# Side-chain changes in a nanobody designed against a DUF5615 family protein

The target was a DUF5615 family PIN-like protein from Bacteroidota.

Target sequence: MKFLCDVHISIKLAKHLNNKGFECIHINNILDKWFTSDSNIAKYSDANNLTLITKDFDFKNSFLVNKTPKKLIKINLGNISNAQLTEFLDRCIFDIETIDNNHNQYMIEIDTHFLKVTI

Starting nanobody, numbered sequentially rather than by an antibody scheme: QVQLVESGGGLVQAGGSLRLSCAASGFTSSINQAGWYRQAPGKEREFVAAIIYVSDRTYYADSVKGRFTISRDNAKNTVYLQMNSLKPEDTAVYYCAVDERYNVYGPLRGDYWGQGTQVTVSS

The two are predicted to dock like this:
Amino acid sequence: MKFLCDVHISIKLAKHLNNKGFECIHINNILDKWFTSDSNIAKYSDANNLTLITKDFDFKNSFLVNKTPKKLIKINLGNISNAQLTEFLDRCIFDIETIDNNHNQYMIEIDTHFLKVTI
Amino acid sequence: QVQLVESGGGLVQAGGSLRLSCAASGFTSSINQAGWYRQAPGKEREFVAAIIYVSDRTYYADSVKGRFTISRDNAKNTVYLQMNSLKPEDTAVYYCAVDERYNVYGPLRGDYWGQGTQVTVSS
């Protein structure tokens, strides 16, 4: 599976996912004129079959109302460290891959110790 | 209204088997974790087994590994606990719990609990 990391996601996390064998694109590595809005980010993510990783509530709203982005990981924690988030993802990456293999549309919400999956 | 109804408890001789069922109804959102817990008189409630719905991964307390099996039937919205090779120390009230989330670091108490079903294992 392939990831797109939003601006508020650490470049270190994107690098970690690449080191585990996933294709992961950080939005800072893409031409910025194309990505001036959340709508354009969602369109790019869907067109390339990426799973968007974000802290932004607006993408959760767009998933629920407009069904875009199709594949979303919403981090609900403001104060989680990069190391904690990395460890959390490592513990559940198999479950995340299983969801991606079985569904073309999903939102995964991450809290301190929990996942919540909406399909 | 959300309801969890356990069934299948009773009296059984040591070495015997029982199958517990937990029927869930009234949920407006997806269940992502279900589990079984038990409480013997004068003891703390303890974890028995859990199943993660998205992956069907299962977890067991050490005391029941190899003897108990958790499973689910999505069509019936029901969780099962198959209990084999029962021992007197398995005597307890067994509780079903479900959660719309799942705990990445281990089993947790669920958001919703049943009323419990008594399991009694005689020697």
């Amino acid at each position: 599976m392939k990831f797109l990391c939003d601006v508020h996601i650490s470049i270190k996390l994107a690098k970690h996912l690449n080191n585990k064998g996933f294709e992961c694109i950080h939005i800072n590595n893409i031409l910025d004129k194309w990505f001036t809005s959340d709508s354009n980010i969602a369109k790019y993510s869907d067109a390339n079959n990426l799973t968007l990783i974000t802290k932004d509530f607006d993408f959760k709203n767009s998933f629920l109302v407009n069904k875009t982005p199709k594949k979303l990981i919403k981090i609900n924690l403001g104060n989680i460290s990069n190391a904690q988030l990395t460890e959390f993802l490592d513990r559940c990456i198999f479950d995340i891959e299983t969801i991606d293999n079985n569904h073309n549309q999903y939102m995964i919400e991450i809290d301190t110790h929990f996942l919540k999956v909406t399909i | 209204q959300v309801q969890l109804v356990e069934s299948g408890g009773g009296l059984v001789q040591a070495g015997g088997s029982l199958r517990l069922s937990c029927a869930a109804s009234g949920f407006t959102s997806s269940i992502n974790q279900a589990g079984w817990y038990r409480q013997a008189p004068g003891k703390e409630r303890e974890f028995v087994a859990a199943i993660i719905y998205v992956s069907d991964r299962t977890y067991y307390a050490d005391s029941v590994k190899g003897r108990f099996t958790i499973s689910r039937d999505n069509a019936k919205n029901t969780v099962y606990l198959q209990m084999n090779s029962l021992k007197p120390e398995d005597t307890a009230v067994y509780y079903c719990a479900v959660d719309e989330r799942y705990n990445v670091y281990g089993p947790l108490r669920g958001d919703y609990w049943g009323q419990g079903t008594q399991v009694t294992v005689s020697s």

All structures and binding outcomes described here were computed, and none was measured.

Round 1. The change S55T was made in CDR2 of the binder, where Ser55 had formed a hydrogen bond with Asp95 on a target helix. Against the starting design, the S55T variant won on predicted affinity, and it became the running best. Thr55 packed against Asp95 instead of hydrogen bonding to it. Elsewhere in the binder, Asn103 gained a hydrogen bond to the backbone of target His113, while Val54 lost its contact with target Asp95, and Val104 lost both its contact with target Phe88 and its backbone hydrogen bond with His113. The added methyl group may have suited the helix surface, although such mixed shifts gave no clear explanation.

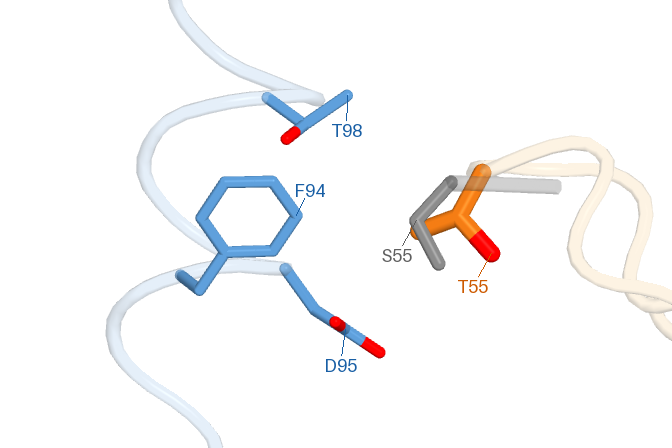
The S55T change beside target Phe94, Asp95 and Thr98, with the old side chain in gray, the new one in orange and target residues in blue. Here and below, any dashes link polar atoms that lie close in one sampled model; the description keeps to bonds found in a majority of the models.

Round 2. V54W+Y102N altered CDR2 and CDR3 together. Binder Val54 had rested on target Ile99 and Val117. Binder Tyr102 had hydrogen bonded to target Asp95, packed against Asp95 and Leu115, and shared a backbone hydrogen bond with Leu115. For this pair, the predicted binding verdict was strongly unfavorable, and the running best stood. No reliable bound structure emerged. Tryptophan may have crowded a small hydrophobic site, or asparagine may have been too short to replace the tyrosine, but the two effects could not be separated.

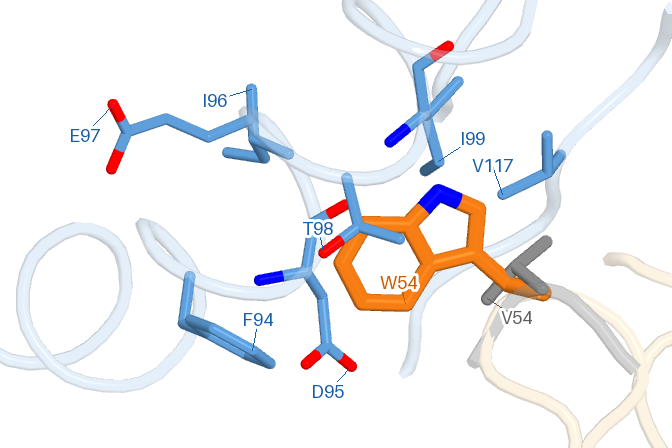
V54W near target Asp95, Ile99 and Val117, with the variant overlaid on the earlier design's pose.

Round 3. N32L+Y105G replaced one residue in CDR1 and one in CDR3. Binder Asn32 had lain against target Val117 and hydrogen bonded to its backbone, while binder Tyr105 had made both packing contact and a hydrogen bond with target Arg91. The computed verdict was a large loss, and the pair was discarded. The variant could not be placed on the target with confidence. A leucine side chain cannot hydrogen bond, and glycine removes the side chain while loosening the loop, so either could have been responsible.

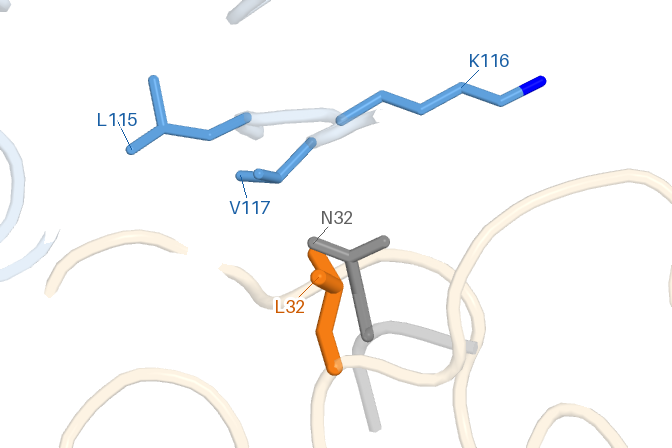
N32L beside target Leu115, Lys116 and Val117.

Round 4. V54L lengthened by one carbon the CDR2 side chain that had touched target Ile99 and Val117. With V54L, the nanobody was predicted to be a much poorer binder than the running best, so valine was kept. Its position on the target became uncertain. Since leucine is also hydrophobic, size or shape was the likelier cause. The space between the target's helix and strand seemed to suit a compact, beta-branched residue, a reading also consistent with the tryptophan in round 2.

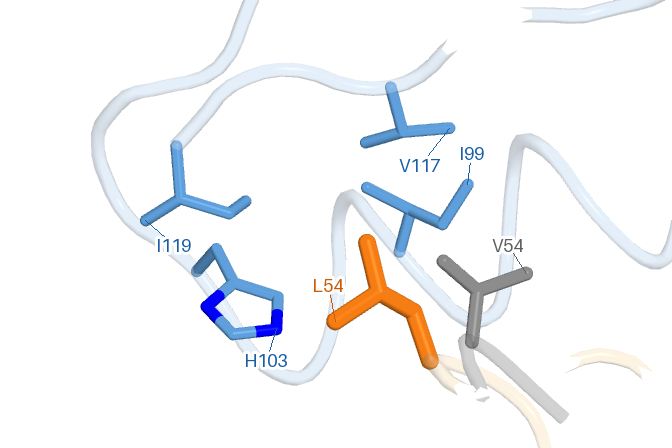
V54L among target Ile99, His103, Val117 and Ile119.

Round 5. R57F+N103S changed two polar binder residues. Arg57 in CDR2 had formed a salt bridge with target Asp95, and Asn103 in CDR3 had hydrogen bonded to the backbone of target His113. Following these changes, the binder was expected to hold the target far less tightly, and neither was retained. There was no dependable complex to inspect. Phenylalanine offers no charge to pair with an aspartate, and serine has less reach than asparagine. Both were plausible costs.

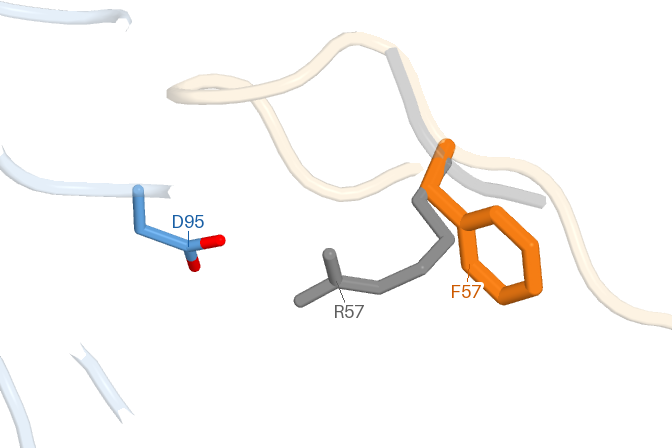
R57F near target Asp95, with the variant superimposed on the earlier design's pose.

Round 6. N32F+Y102S added an aromatic ring to CDR1 and removed one from CDR3. Binder Asn32 had engaged target Val117, and binder Tyr102 had spanned target Asp95 and Leu115. Predicted binding went down sharply, leaving the running best unchanged. No convincing binding mode was found. Phenylalanine could not supply the side-chain hydrogen bond to Val117, and serine, despite its hydroxyl, probably lacked the length and surface of tyrosine. Their separate contributions remained unknown.

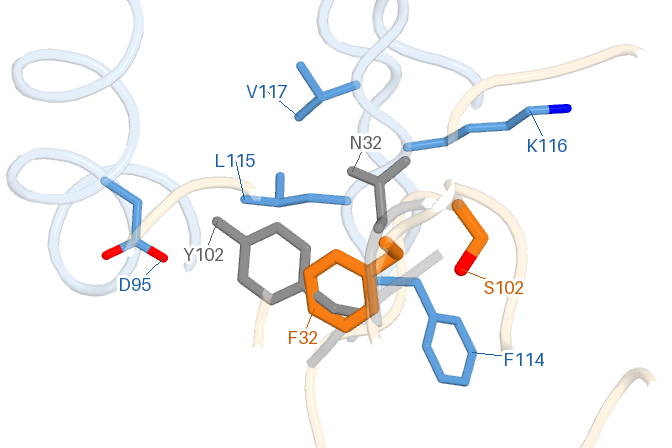
Y102S and N32F near target Asp95, Leu115 and Val117, with the variant laid over the earlier design's pose.

Round 7. S30G+R101K changed two binder residues facing the end of the target chain. Ser30 in CDR1 had only grazed target Val117, Thr118 and Ile119, whereas Arg101 in CDR3 had packed against target Phe114 and Lys116. Against the running best, this variant lost heavily on predicted affinity and was set aside. Its placement was unreliable, and the earlier contacts did not readily explain so large an effect. Lysine kept the charge but lacked arginine's flat guanidinium group, and glycine may have made CDR1 more flexible.

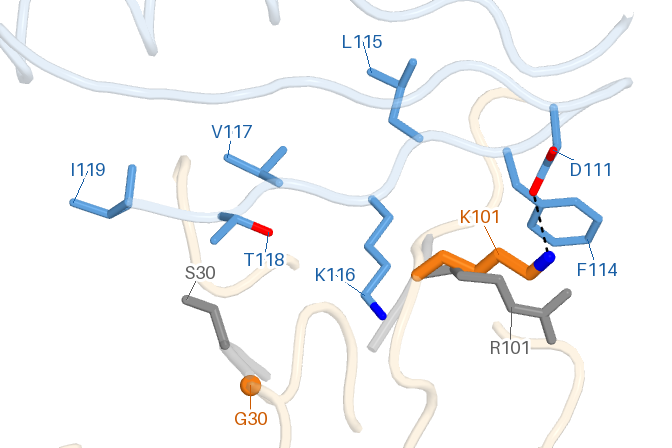
R101K and S30G along target Phe114, Lys116, Val117, Thr118 and Ile119.

Round 8. N32F+V104M introduced two larger hydrophobic side chains. Binder Asn32 had hydrogen bonded to the backbone of target Val117, and binder Val104, in CDR3, had sat against Cys92 on the target helix. The modelled binding verdict was very unfavorable, and the running best remained. The calculation gave no trustworthy arrangement of the two proteins. Methionine may have been too long for the space beside Cys92, but N32F had also been present in round 6 and could have accounted for the result.

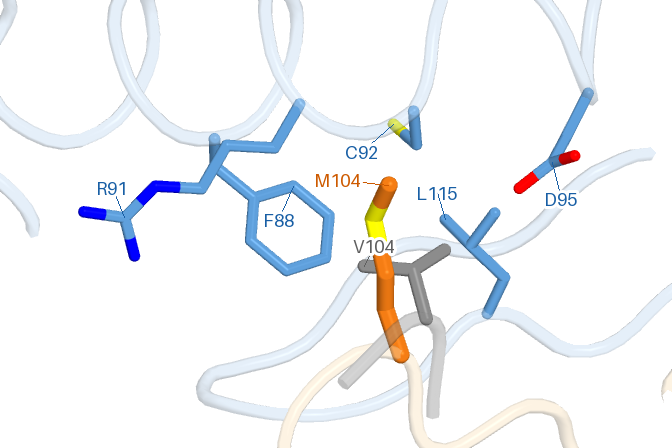
V104M near target Phe88, Arg91, Cys92, Asp95 and Leu115.

Round 9. Y102N was tested alone, replacing the binder tyrosine that had linked target Asp95 on the helix with Leu115 on the strand. The predicted verdict was a large loss, so tyrosine stayed. Again no bound position could be assigned with confidence, which showed that this change was sufficient for a decline like that in round 2. Asparagine can still make backbone hydrogen bonds, so the likelier deficit was the ring and its far-reaching hydroxyl.

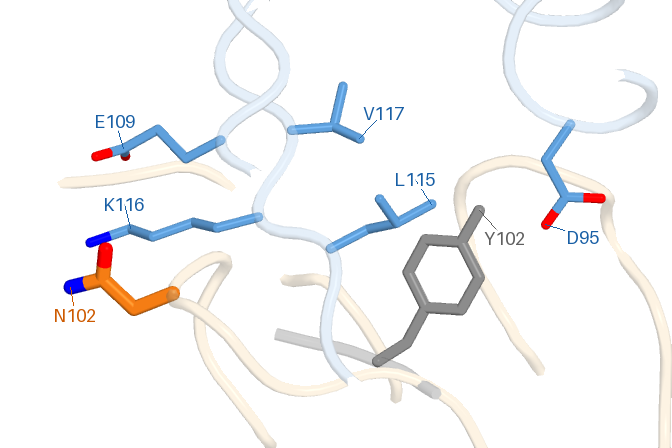
Y102N near target Asp95, Leu115 and Val117, with the variant overlaid on the earlier design's pose.

Round 10. L108W enlarged a CDR3 residue that had packed against target Phe114. With L108W, the binder was predicted to be about on par with the running best, and the change was not adopted. Trp108 still touched Phe114. Binder Glu100 gained a salt bridge with target Lys116, binder Val104 recovered its backbone hydrogen bond with target His113, and binder Asn103 exchanged its hydrogen bond to His113 for contact with Phe114. The site apparently had room for a larger hydrophobic group, but the new contacts brought no net benefit.

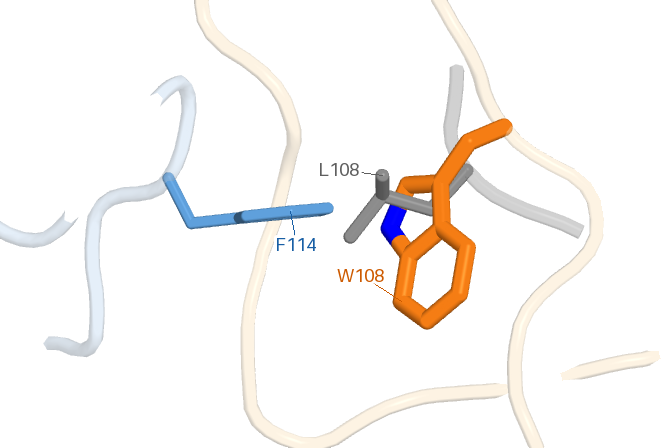
L108W beside target Phe114.

Round 11. N103D+Y105M changed two residues in CDR3. Binder Asn103 had hydrogen bonded to the backbone of target His113, and binder Tyr105 had packed against and hydrogen bonded to target Arg91. Following these changes, the binder was expected to bind the target more tightly, and the variant became the running best. Asp103 hydrogen bonded to His113 and packed against Phe114, while Met105 lay on His113 rather than Arg91. Between them, binder Val104 gained contact with target Asp95 and His113 and regained its backbone hydrogen bond with His113. A carboxylate is a good partner for histidine, and flexible methionine can fit against its ring, so the loop probably settled more closely around this residue. Neither change could be credited alone, but the contact with Arg91 was evidently dispensable in this combination.

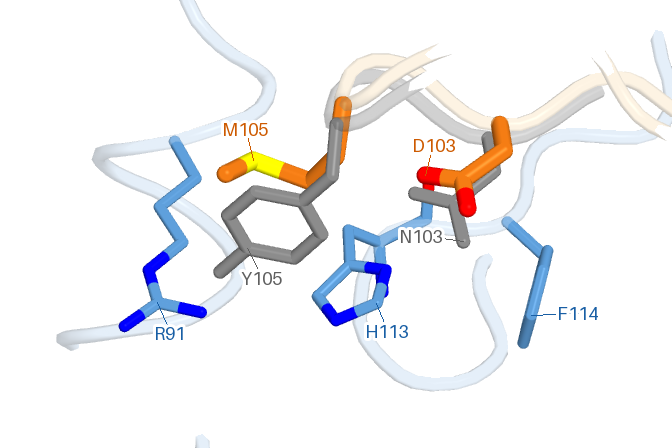
N103D and Y105M near target Arg91, His113 and Phe114.

Round 12. S29G+Y102R replaced Ser29 in CDR1, which had brushed target Lys116, and Tyr102 in CDR3, which had bridged target Asp95 and Leu115. Predicted binding fell steeply, and the pair was dropped. No well-defined complex was obtained. Arginine might in principle have paired with Asp95, but it probably could not reproduce the packing of an aromatic ring. A contribution from the glycine could not be excluded.

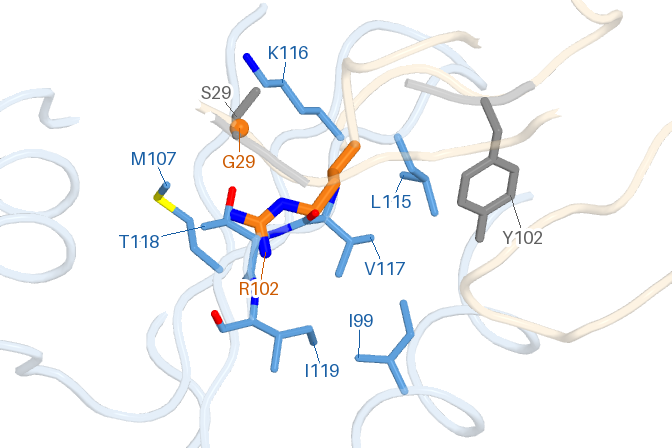
Y102R and S29G near target Ile99, Leu115, Lys116 and Val117, with the variant superimposed on the earlier design's pose.

Round 13. N32D+R57N added a negative charge to CDR1 and removed a positive one from CDR2. Binder Asn32 had bonded to the backbone of target Val117, and binder Arg57 had formed the salt bridge with target Asp95. Against the running best, the variant lost by a wide margin on predicted affinity and was not kept. Its docking was too uncertain to reveal new contacts. Asn57 could not make a salt bridge, and if Asn32 had been donating its hydrogen bond, a charged aspartate could not have done the same. Either loss might have sufficed.

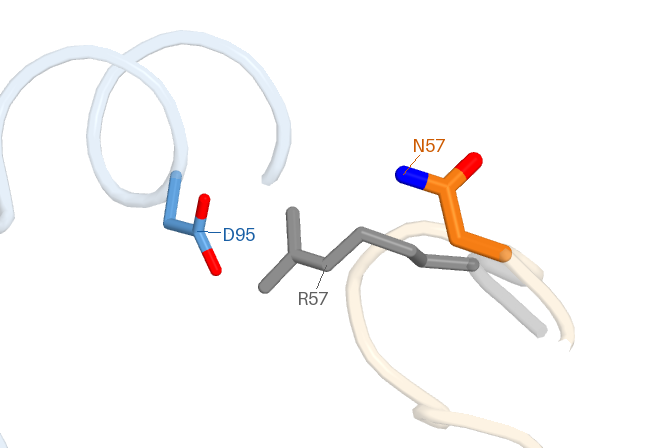
R57N near target Asp95, with the variant laid over the earlier design's pose.

Round 14. Y102M put a flexible hydrophobic side chain in place of the binder tyrosine that had touched target Asp95 and Leu115. The computed binding verdict was strongly unfavorable, and Tyr102 was retained. The variant had no reliable position on the target. Together with the asparagine, serine and arginine variants, this suggested that neither polarity nor hydrophobic bulk was enough. The site seemed to need a rigid ring together with a hydroxyl able to reach Asp95.

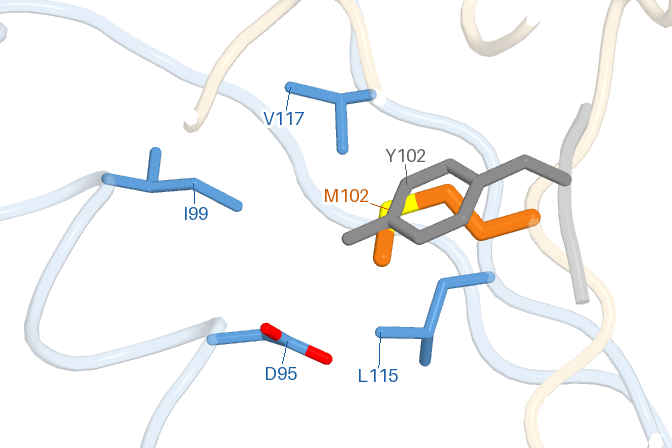
Y102M among target Asp95, Ile99, Leu115 and Val117.

Round 15. S29A removed the hydroxyl from the CDR1 serine that had made marginal contact with target Lys116. The predicted verdict was neutral, and the running best kept its serine. Ala29 made no persistent contact with the target. The hydroxyl therefore appeared to contribute little, which pointed toward Y102R as the main cause in round 12, although glycine can affect a loop differently from alanine.

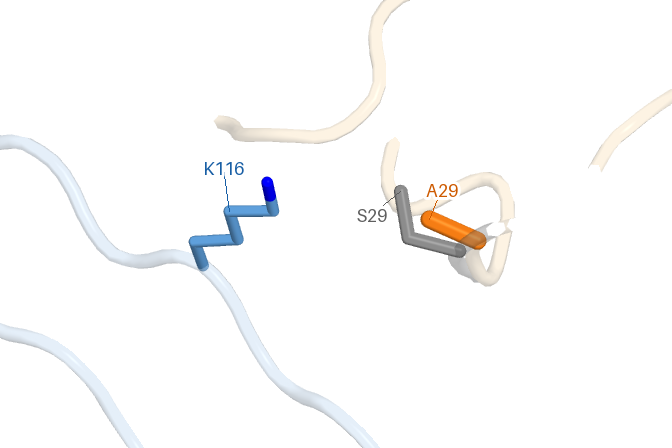
S29A beside target Lys116.

Round 16. V104R+M105E placed two charged residues in CDR3. Binder Val104 had nestled among target Cys92, Asp95, His113 and Leu115, with a backbone hydrogen bond to His113, and binder Met105 had rested on His113. With this pair, the nanobody was predicted to be a far poorer binder than the running best, which stood. No credible bound arrangement resulted. Although target Asp95 and Arg91 offered opposite charges nearby, arginine was probably too large for the valine's site, and glutamate may have packed less well than methionine. The two were not tested separately.

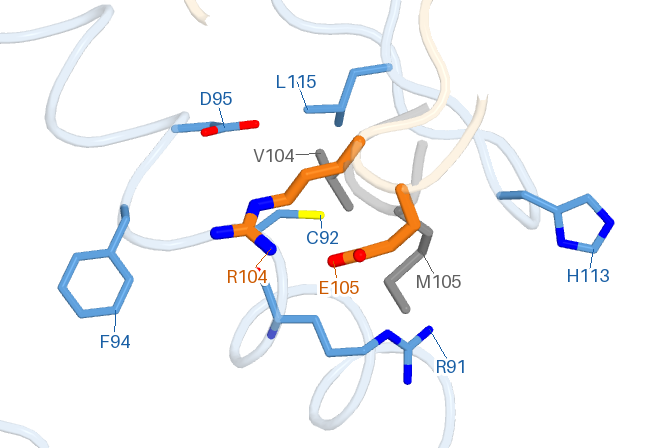
V104R and M105E near target Arg91, Cys92, Asp95, His113 and Leu115.

Round 17. Y53F removed the hydroxyl from a CDR2 tyrosine that had made no lasting contact with the target. Following Y53F, the binder was expected to bind about as tightly as the running best, and the change was not carried forward. Phe53 likewise stayed clear of the target, so the hydroxyl probably had no role in recognition.

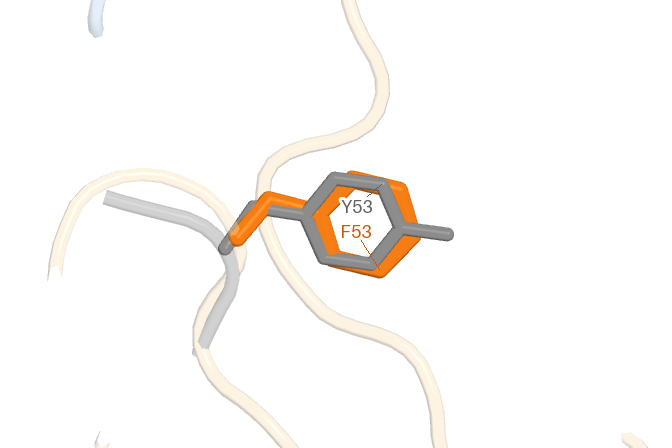
Y53F in the binder, with no target residue close enough to be drawn.

The best design overall was that of round 11, carrying S55T+N103D+Y105M. Its predicted binding was far better than that of the starting design, although its modelled interface was only moderately confident.

Final sequence: QVQLVESGGGLVQAGGSLRLSCAASGFTSSINQAGWYRQAPGKEREFVAAIIYVTDRTYYADSVKGRFTISRDNAKNTVYLQMNSLKPEDTAVYYCAVDERYDVMGPLRGDYWGQGTQVTVSS

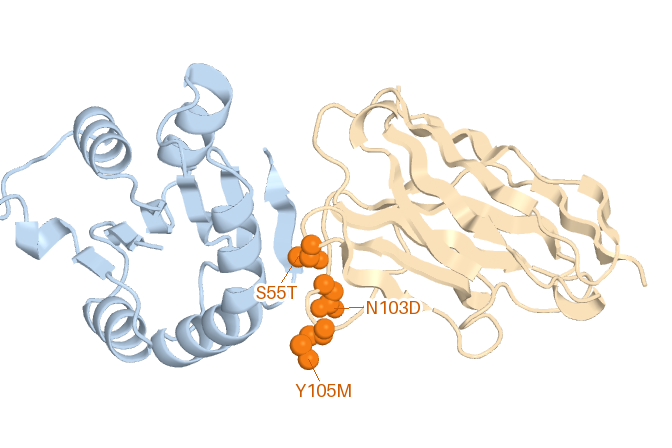
The whole final complex, with the target in pale blue, the binder in pale orange and the side chains that differ from the start as orange spheres.

The predictions favored a binder that joined the target helix bearing Cys92, Asp95, Thr98 and Ile99 to the loop and strand running from His113 to Val117. The clearest preferences were for binder Tyr102, bridging Asp95 and Leu115, and a compact valine at binder position 54, against Ile99 and Val117. Threonine was preferred to serine at binder position 55, where it finally rested on target Thr98. Around target His113, the favored binder combination was a hydrogen-bonding Asp103, a small hydrophobic Val104 and a flexible Met105.

The predictions also supported keeping binder Asn32 for the backbone of target Val117, Arg57 for the charge of Asp95, and Arg101 for packing on Lys116, although these residues, like Val104, were changed only in pairs. Binder position 108 accepted leucine or tryptophan against target Phe114, and the hydroxyls at binder positions 29 and 53 were dispensable. The predictions argued most firmly against enlarging Val54 or giving up the tyrosine at 102, and more tentatively against long or charged residues at 104, glycine in the contacting loops, and removal of the salt bridge to Asp95.